# Antibody variants against a CdiI immunity domain protein

The target is a CdiI immunity protein domain-containing protein from Actinomycetes. Its site is largely helical, mixing acidic side chains with histidines, arginines and hydrophobic patches.

Target sequence: MDNLVRFIHARYEADCHAFAYVAQVFGGEALLDSHLPMLDLIDSLARDYTAMGPDDPRSAGLAHALRVLAQSYAEHPDYRQEWRP

Starting antibody Fv: VH: QVQLVESGGGVVRPGRSLRLSCAASGFTFSNYNMNWVRQAPGKGLEWVAYISSGGFFDYYRDSVKGRFTISRDDSKNTLYLQMNSLRTEDTAVYYCARENRWFRSSSERYIGGFVWGLGTTVTVSS VL: DIVMTQSPLSLSVTPGEPASISCRSSQSLLYSYDANYVDWYLQKPGHSPQLLIYLNSIRYSGVPDRFSGSGSGTEYTLKISRVEAEDVGVYYCMQYLEFPYTFGQGTKLEIK

Structure prediction before any mutation:
């Protein structure tokens, strides 16, 4: 599995725990509700990317989408500059 | 009620393999991230491996990478740990742990922390 | 790896008296929205660990209110306001902000 998809997954999981904390302590579920579908999307994109061969014409587009998703965590110490779109 | 029951532990010589199973019941298994945590005799808790809901993302402690494989079969509500090239330092009680997650559905609304199984003992000795 | 350091490692308490267990992390566990990624577990003699506190300060369902968690950043404390006989066991803090998840060494609580 590509280190890029693992990075994105770990970051979104951490965000969901923080949003669960907000919901529990302060009320409201809006941040968690907006983030849970993103975990499903990341899982779907990662599965599709891993299933594609290097010759699939969609592979470059999926790789670009994954790099764009990782940008929101560019300040994280595990972020790699090679993941810039 | 939530139950996690581990099995497959035993006594083996170094270099051999074991496969642990964890039978889950009382919750929708496929919705949860799952973990293995171990405890050597007289020692503290040590996280071993994680697998995401759906099974696509897995993470390992460095000392077991390349030797252990976490997996899940959601149709059987079962978590697995395949342990290859066992070493004496792998001797421990192994716990299956459900990672609680917040869900929108009120019937499965869980927040934070682990729920632990009963444990199964693995002894690796020459 | 984030190192979790508990103190004290052993604690002997008269029933009815308070107890305090600290856990220090080698990196901040404070995340967005003031969430602190620390759980507290109790392992009673001969049993599996059980969850007491998650996200530093939130008591798990069924846990008595004499247990409380506090702290932020790199310093965290579990307090037991009045120790009871059933509180005997080993207490662990765990961080889960980053892989690998890591535990403190454990604090054994005994009754005097």
């Amino acid at each position: 599995m590509d280190n890029l998809v693992r990075f994105i997954h770990a970051r979104y999981e951490a965000d969901c725990h923080a949003f669960a904390y907000v919901a529990q302590v302060f009320g409201g579920e809006a941040l968690l509700d907006s983030h849970l579908p993103m975990l499903d999307l990341i899982d779907s994109l990662a599965r599709d990317y891993t299933a594609m061969g290097p010759d699939d014409p969609r592979s470059a587009g999926l790789a670009h989408a994954l790099r764009v998703l990782a940008q929101s965590y560019a300040e994280h110490p595990d972020y790699r500059q090679e993941w810039r779109p | 009620q939530v139950q996690l029951v581990e099995s497959g532990g035993g006594v083996v010589r170094p270099g051999r393999s074991l496969r642990l199973s964890c039978a889950a019941s009382g919750f929708t298994f496929s919705n949860y991230n799952m973990n293995w945590v171990r405890q050597a005799p007289g020692k503290g808790l040590e996280w071993v491996a994680y697998i995401s809901s759906g099974g696509f993302f897995d993470y390992y402690r460095d000392s077991v990478k390349g030797r252990f494989t976490i997996s899940r079969d959601d149709s059987k509500n079962t978590l697995y740990l395949q342990m290859n090239s066992l070493r004496t330092e792998d001797t421990a009680v192994y716990y299956c742990a459900r990672e609680n997650r917040w869900f929108r559905s009120s019937s499965e609304r869980y927040i934070g922390g682990f729920v632990w199984g009963l444990g199964t003992t693995v002894t690796v000795s020459s | 790896d984030i190192v979790m350091t508990q103190s004290p490692l052993s604690l002997s308490v008269t029933p009815g008296e308070p107890a305090s267990i600290s856990c220090r992390s080698s990196q901040s566990l404070l995340y967005s929205y003031d969430a602190n990624y620390v759980d507290w577990y109790l392992q009673k003699p001969g049993h599996s660990p059980q969850l007491l506190i998650y996200l530093n300060s939130i008591r798990y369902s069924g846990v008595p209110d004499r247990f409380s968690g506090s702290g932020s950043g790199t310093e965290y404390t579990l307090k037991i306001s009045r120790v009871e006989a059933e509180d005997v066991g080993v207490y662990y803090c765990m961080q889960y902000l980053e892989f690998p998840y890591t535990f403190g060494q454990g604090t054994k609580l005994e009754i005097k």

All structures and binding changes here are computational predictions, unconfirmed by measurement. Antibody residues carry VH or VL and are numbered sequentially along each chain; residues without a prefix belong to the target. Each variant is compared with the working design, the best so far.

## VL S32K

What's the likely effect of VL S32K? A gain in binding is predicted.

In CDR-L1, serine only grazes the target's A18. Lysine lies against D15 and forms a salt bridge with it, so reaching this acid probably explains the gain. The replacement enters the working design.

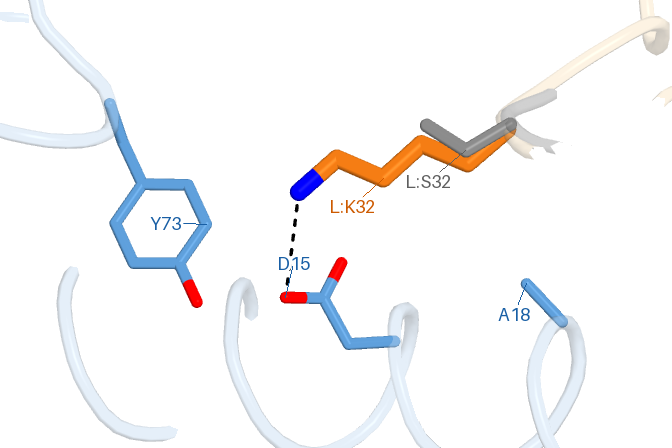
VL S32K near D15, A18 and Y73, with the old side chain gray, the new one orange and target residues blue. These views use one predicted model apiece and draw its polar contacts as dashes; a bond that most other predictions lack is treated as absent in the text.

## VL Y33F

What's the predicted effect of VL Y33F on binding? Neutral.

Phenylalanine keeps this CDR-L1 position against F19 and V22 and adds contact with A18. The ring seems sufficient for this hydrophobic patch, with or without a hydroxyl. The working design keeps tyrosine.

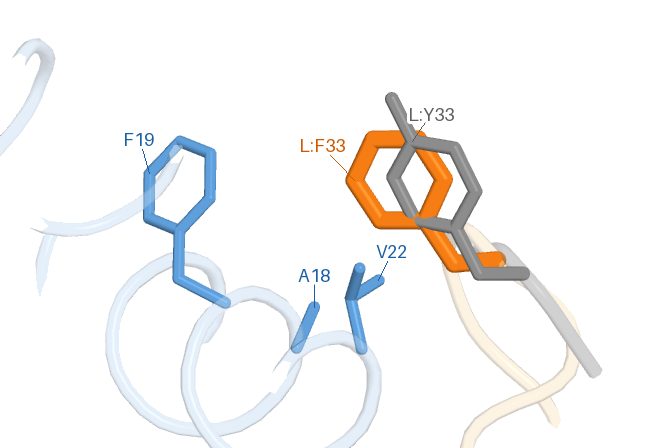
VL Y33F beside A18, F19 and V22.

## VH R101L and VL Y31F

Does binding go down after VH R101L and VL Y31F? Yes, it is predicted to fall.

In CDR-H3, arginine's salt bridge to E13 gives way to leucine resting on H17. In CDR-L1, phenylalanine loses tyrosine's hydrogen bond to D15 and its contact with A14. Either lost bond to an acid could be responsible, and neither replacement is kept.

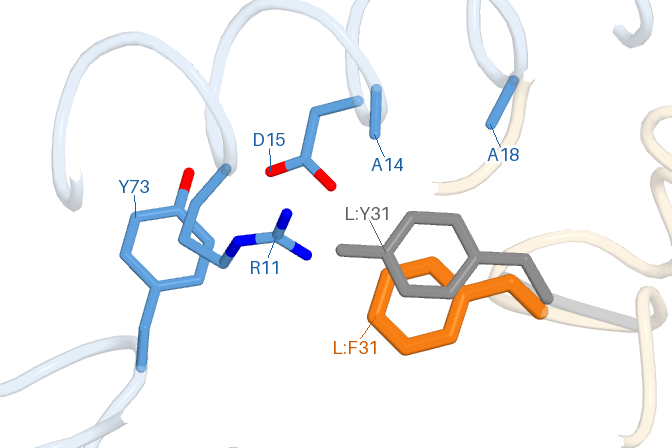
VL Y31F near A14, D15 and A18.

## VL Y37R

Is this binder improved by VL Y37R? It appears not; predicted binding worsens.

This CDR-L1 tyrosine hydrogen-bonds to the backbone of A14 and A18. Arginine preserves the packing against A14 and H17 but makes neither bond, which plausibly accounts for the loss. Tyrosine stays.

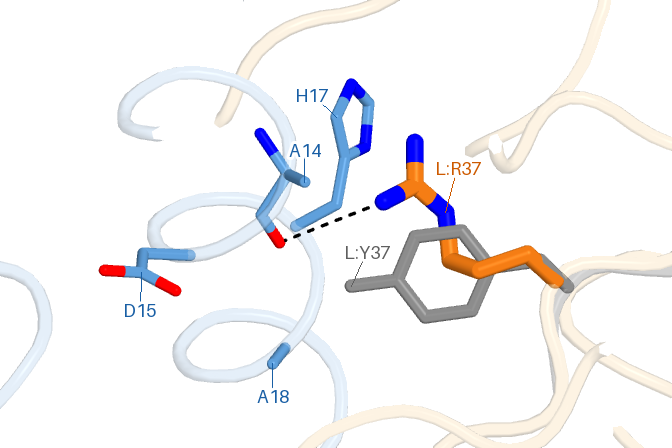
VL Y37R beside A14, H17 and A18.

## VH F103M

What is VH F103M likely to do? It is expected to strengthen binding.

The CDR-H3 phenylalanine has no lasting target contact, and methionine only brushes L36. Next door, VH R104 gains a salt bridge to D40. A flexible side chain may help the loop settle, though its own contacts explain little. Methionine is carried forward.

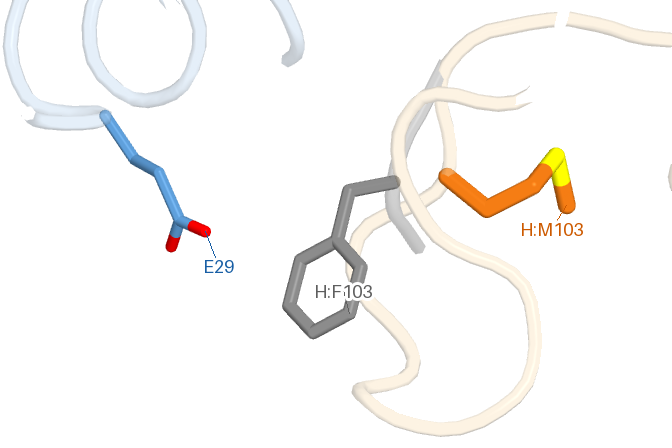
VH F103M with the target's E29.

## VL F99E

What's the expected effect of VL F99E on binding? Negative.

Phenylalanine in CDR-L3 rests on A10, which glutamate hardly reaches. A charged group is probably a poor substitute for a ring over alanine's methyl group. The nearby salt bridge from VL E98 to R11 also disappears, and the variant is set aside.

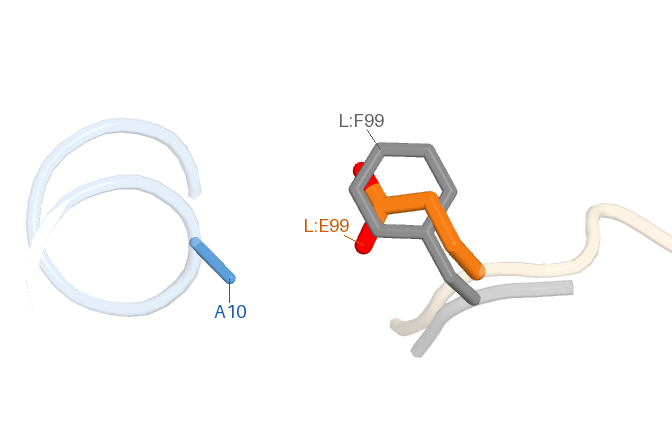
VL F99E beside A10.

## VH R101V

Does binding drop with VH R101V? Yes, it drops in the prediction.

Valine, like leucine earlier, touches H17 but cannot form the salt bridge to E13. With no accompanying replacement, this suggests that hydrophobic contact does not make up for arginine's charge and reach. Arginine remains.

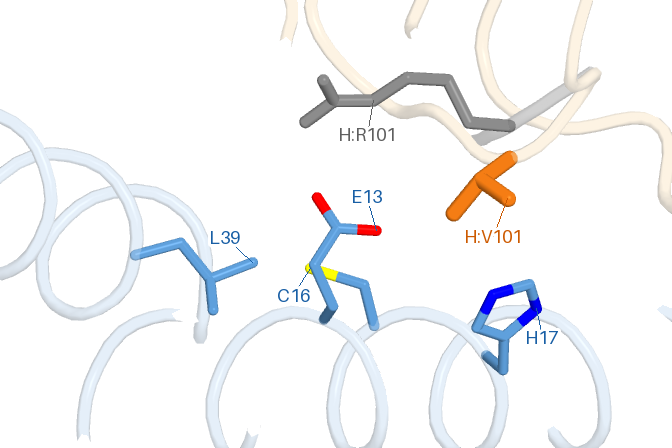
VH R101V among E13, C16, H17 and L39.

## VH F57I

Does VH F57I improve the binder? It appears not; modelled binding is far worse.

The CDR-H2 phenylalanine spans V5, H9 and A46. Isoleucine holds the first two but loses A46, and VH Y59 loses its hydrogen bond to H9. A broad ring seems to fill this space better than a branched chain, and phenylalanine is retained.

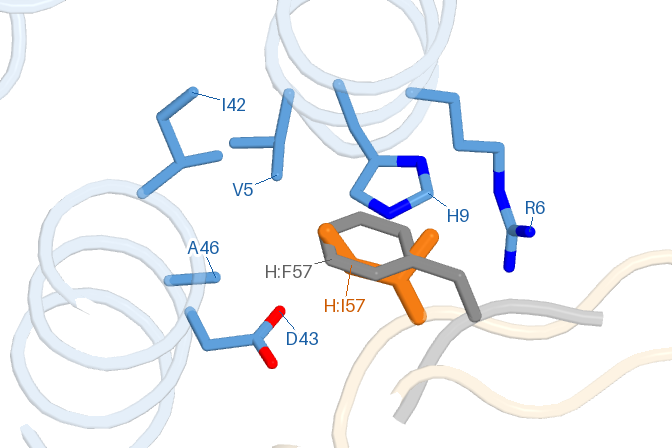
VH F57I near V5, H9 and A46.

## VL F99M

What's the likely effect of VL F99M? A loss in binding is predicted.

Methionine fails to maintain phenylalanine's contact with A10. Since both a charged and a hydrophobic replacement fall short, the ring's shape probably matters. The working design is unchanged.

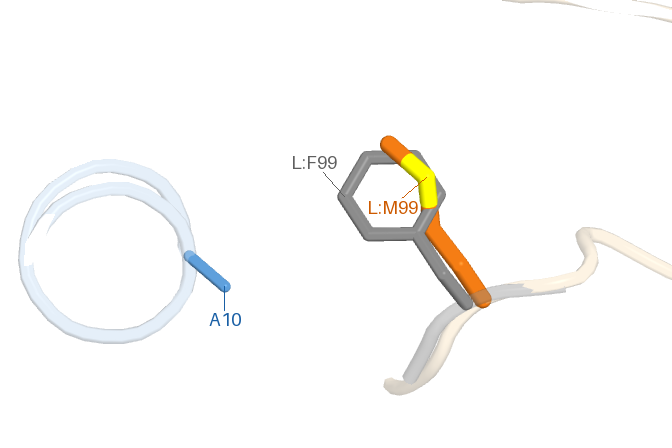
VL F99M near A10.

## VL Y31F and VL Y96N

What's the predicted effect of VL Y31F with VL Y96N on binding? Strongly negative.

Phenylalanine lies against A14 and A18 but gives up the hydrogen bond to D15. In CDR-L3, asparagine only skims H17, where tyrosine sits closely. Both losses may contribute, but their shares cannot be separated. The pair is dropped.

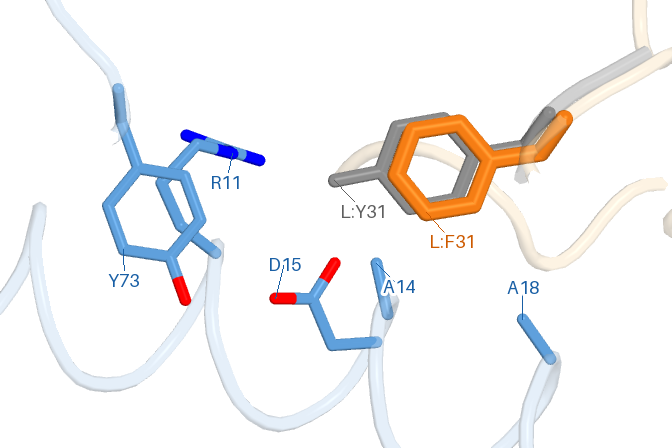
VL Y31F with A14, D15 and A18.

## VH Y50S

Does binding go down after VH Y50S? Yes, it is predicted to fall steeply.

Tyrosine in CDR-H2 leans on H9, whereas the short serine makes no stable target contact. VH W102 also loses contact with E13 and C16, so the ring may support neighboring packing. Tyrosine stays.

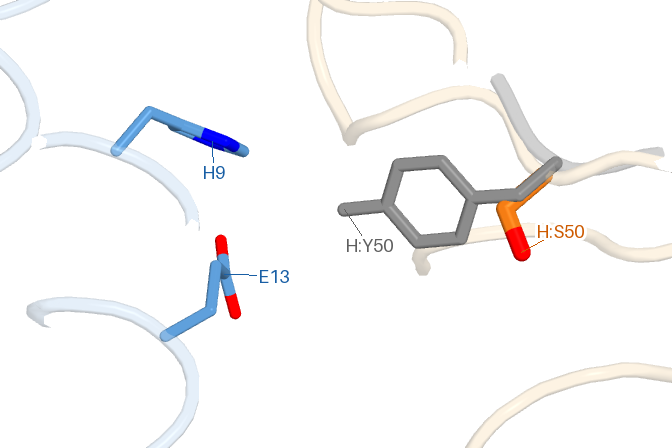
VH Y50S near H9 and E13.

## VH G54R and VH G55Q

Is the binder improved by VH G54R with VH G55Q? It appears not; computed binding weakens.

In CDR-H2, arginine gains salt bridges to D40 and D43, but loses glycine's backbone hydrogen bond to R47 and brings a positive charge near that residue. Glutamine loses the other glycine's faint touch on R47. Repulsion or altered loop geometry may outweigh the new bridges, and neither replacement is adopted.

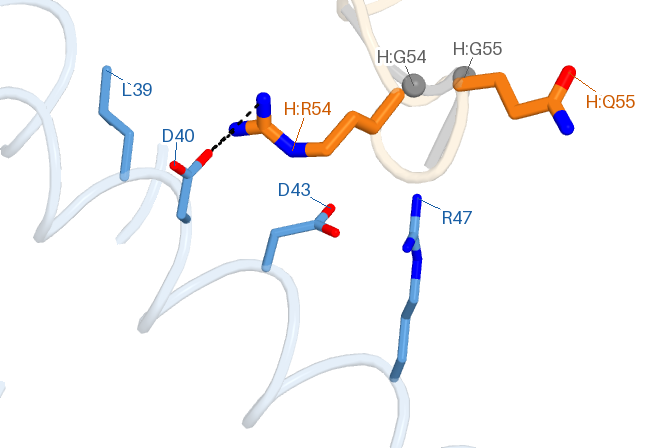
VH G54R and VH G55Q near L39, D40, D43 and R47.

## VL Y31D

What's the likely result of VL Y31D? A large loss in binding is expected.

Aspartate surrenders tyrosine's packing on A14 and D15 and its hydrogen bond to D15, merely grazing A18. The salt bridge from VL K32 to D15 goes too. Placing an acid near D15 probably compounds the loss of the ring, and the variant is discarded.

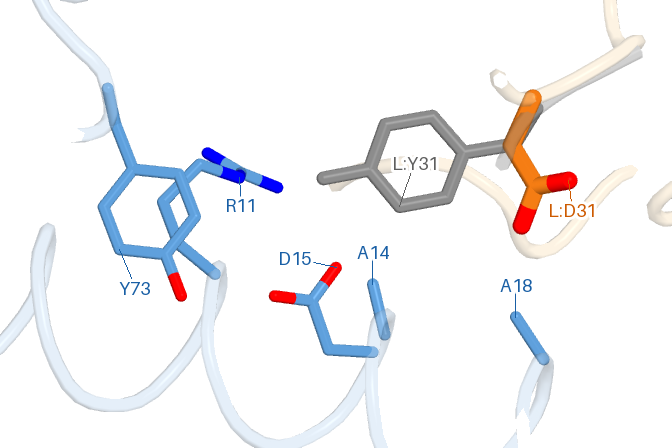
VL Y31D near A14, D15 and A18.

## VH G54W and VH W102H

How are VH G54W and VH W102H together expected to affect binding? Positively.

The new CDR-H2 tryptophan covers L39, D40 and D43 and hydrogen-bonds to D40, while the backbone bond to R47 survives. In CDR-H3, histidine just brushes L36, giving up tryptophan's broad contact with E13, C16, H17, L32, L36 and L39. The added CDR-H2 packing may outweigh that loss, but the result belongs to the pair. Both join the working design.

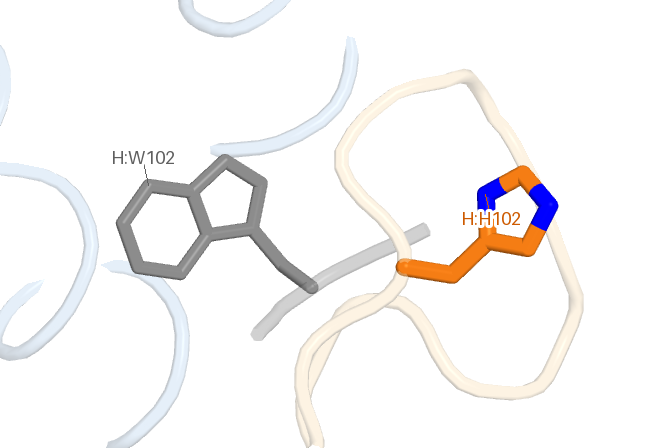
VH W102H, with the old binder laid onto the new pose and no target residue close enough to draw.

## VH G55E

Does binding decline with VH G55E? Yes, a sharp decline is predicted.

Glycine lightly touches R47, and glutamate finds no lasting partner despite its opposite charge. VH F56 and VH F57 both lose contact with M1. The direct contacts hardly explain so large an effect; the loop may need glycine's backbone freedom. Glycine is kept.

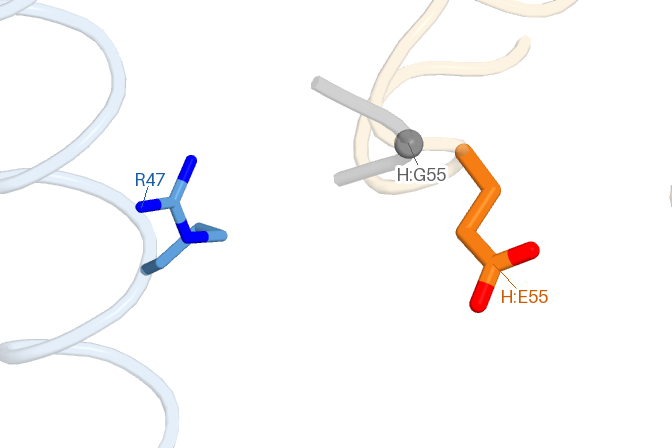
VH G55E near R47.

## VL Y37H

Is this binder improved by VL Y37H? It appears not; predicted binding stays about level.

Histidine keeps the hydrogen bond to the A14 backbone, loses the one to A18, and rests against H17 and A18. An aromatic ring that still bonds to the backbone may supply what arginine lacks here. The working design retains tyrosine.

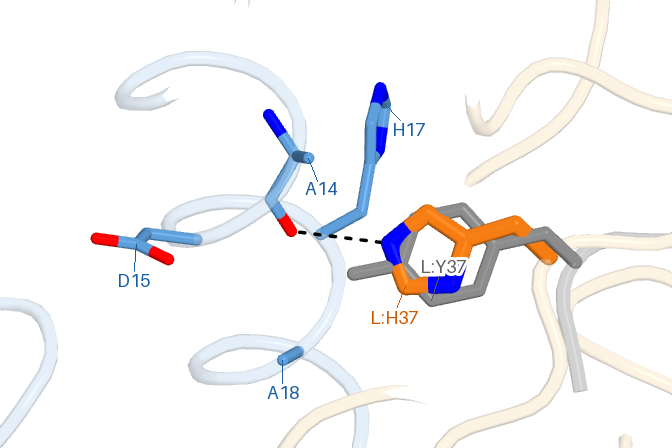
VL Y37H beside A14, H17 and A18.

## VH W54S

What's the likely effect of VH W54S? Binding is predicted to weaken.

Serine preserves the backbone bond to R47 and hydrogen-bonds to D43, but loses the bond to D40 and the packing across L39, D40 and D43. This single replacement supports a contribution from tryptophan's broad surface, and tryptophan stays.

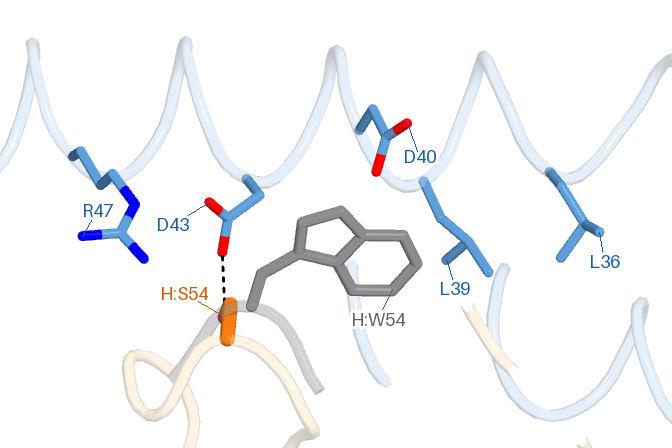
VH W54S near L39, D40, D43 and R47.

## VH F57L

What's the computed effect of VH F57L on binding? Strongly negative.

Phenylalanine now contacts M1, V5, H9, I42 and A46, while leucine reaches only R6 and H9. As with isoleucine, hydrophobicity alone seems unable to bridge these two stretches of the target. The replacement is rejected.

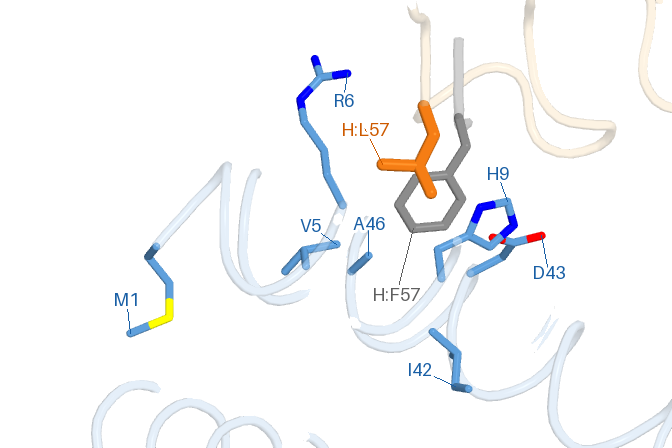
VH F57L among M1, V5, R6, H9, I42 and A46.

## The resulting design and what the target wants

The best design overall carries VL S32K with VH G54W, VH W102H and VH F103M, and is predicted to bind far better than the start.

Final sequences: VH: QVQLVESGGGVVRPGRSLRLSCAASGFTFSNYNMNWVRQAPGKGLEWVAYISSWGFFDYYRDSVKGRFTISRDDSKNTLYLQMNSLRTEDTAVYYCARENRHMRSSSERYIGGFVWGLGTTVTVSS VL: DIVMTQSPLSLSVTPGEPASISCRSSQSLLYKYDANYVDWYLQKPGHSPQLLIYLNSIRYSGVPDRFSGSGSGTEYTLKISRVEAEDVGVYYCMQYLEFPYTFGQGTKLEIK

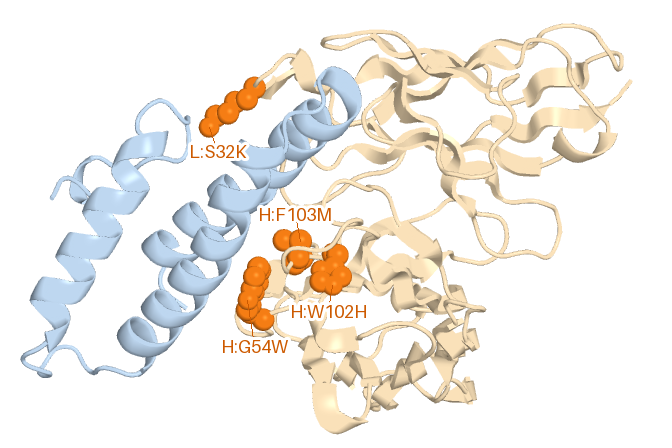
The whole final complex, with the target pale blue, the binder pale orange and side chains that differ from the start as orange spheres.

The predictions favor an aromatic CDR-H2: VH Y50 against H9, VH F57 spanning V5, H9 and A46, and VH W54 over L39, D40 and D43, with glycine left at VH 55. In CDR-H3 they favor arginine at VH 101, near E13 and H17, and methionine over phenylalanine at VH 103. Histidine at VH 102 is supported only as part of a pair.

On VL, they favor tyrosine at 31 and lysine at 32 to engage D15, and phenylalanine at 99 over A10. VL 37 appears to need a ring that can hydrogen-bond to the target backbone, either tyrosine or histidine, while VL 33 accepts tyrosine or phenylalanine.

The predictions argue against trading the rings at VH 50, 54 and 57 for small or aliphatic side chains, and against acids at VL 31, VL 99 or VH 55. An added charge seems most useful when it reaches a partner and leaves the surrounding packing and hydrogen bonds intact.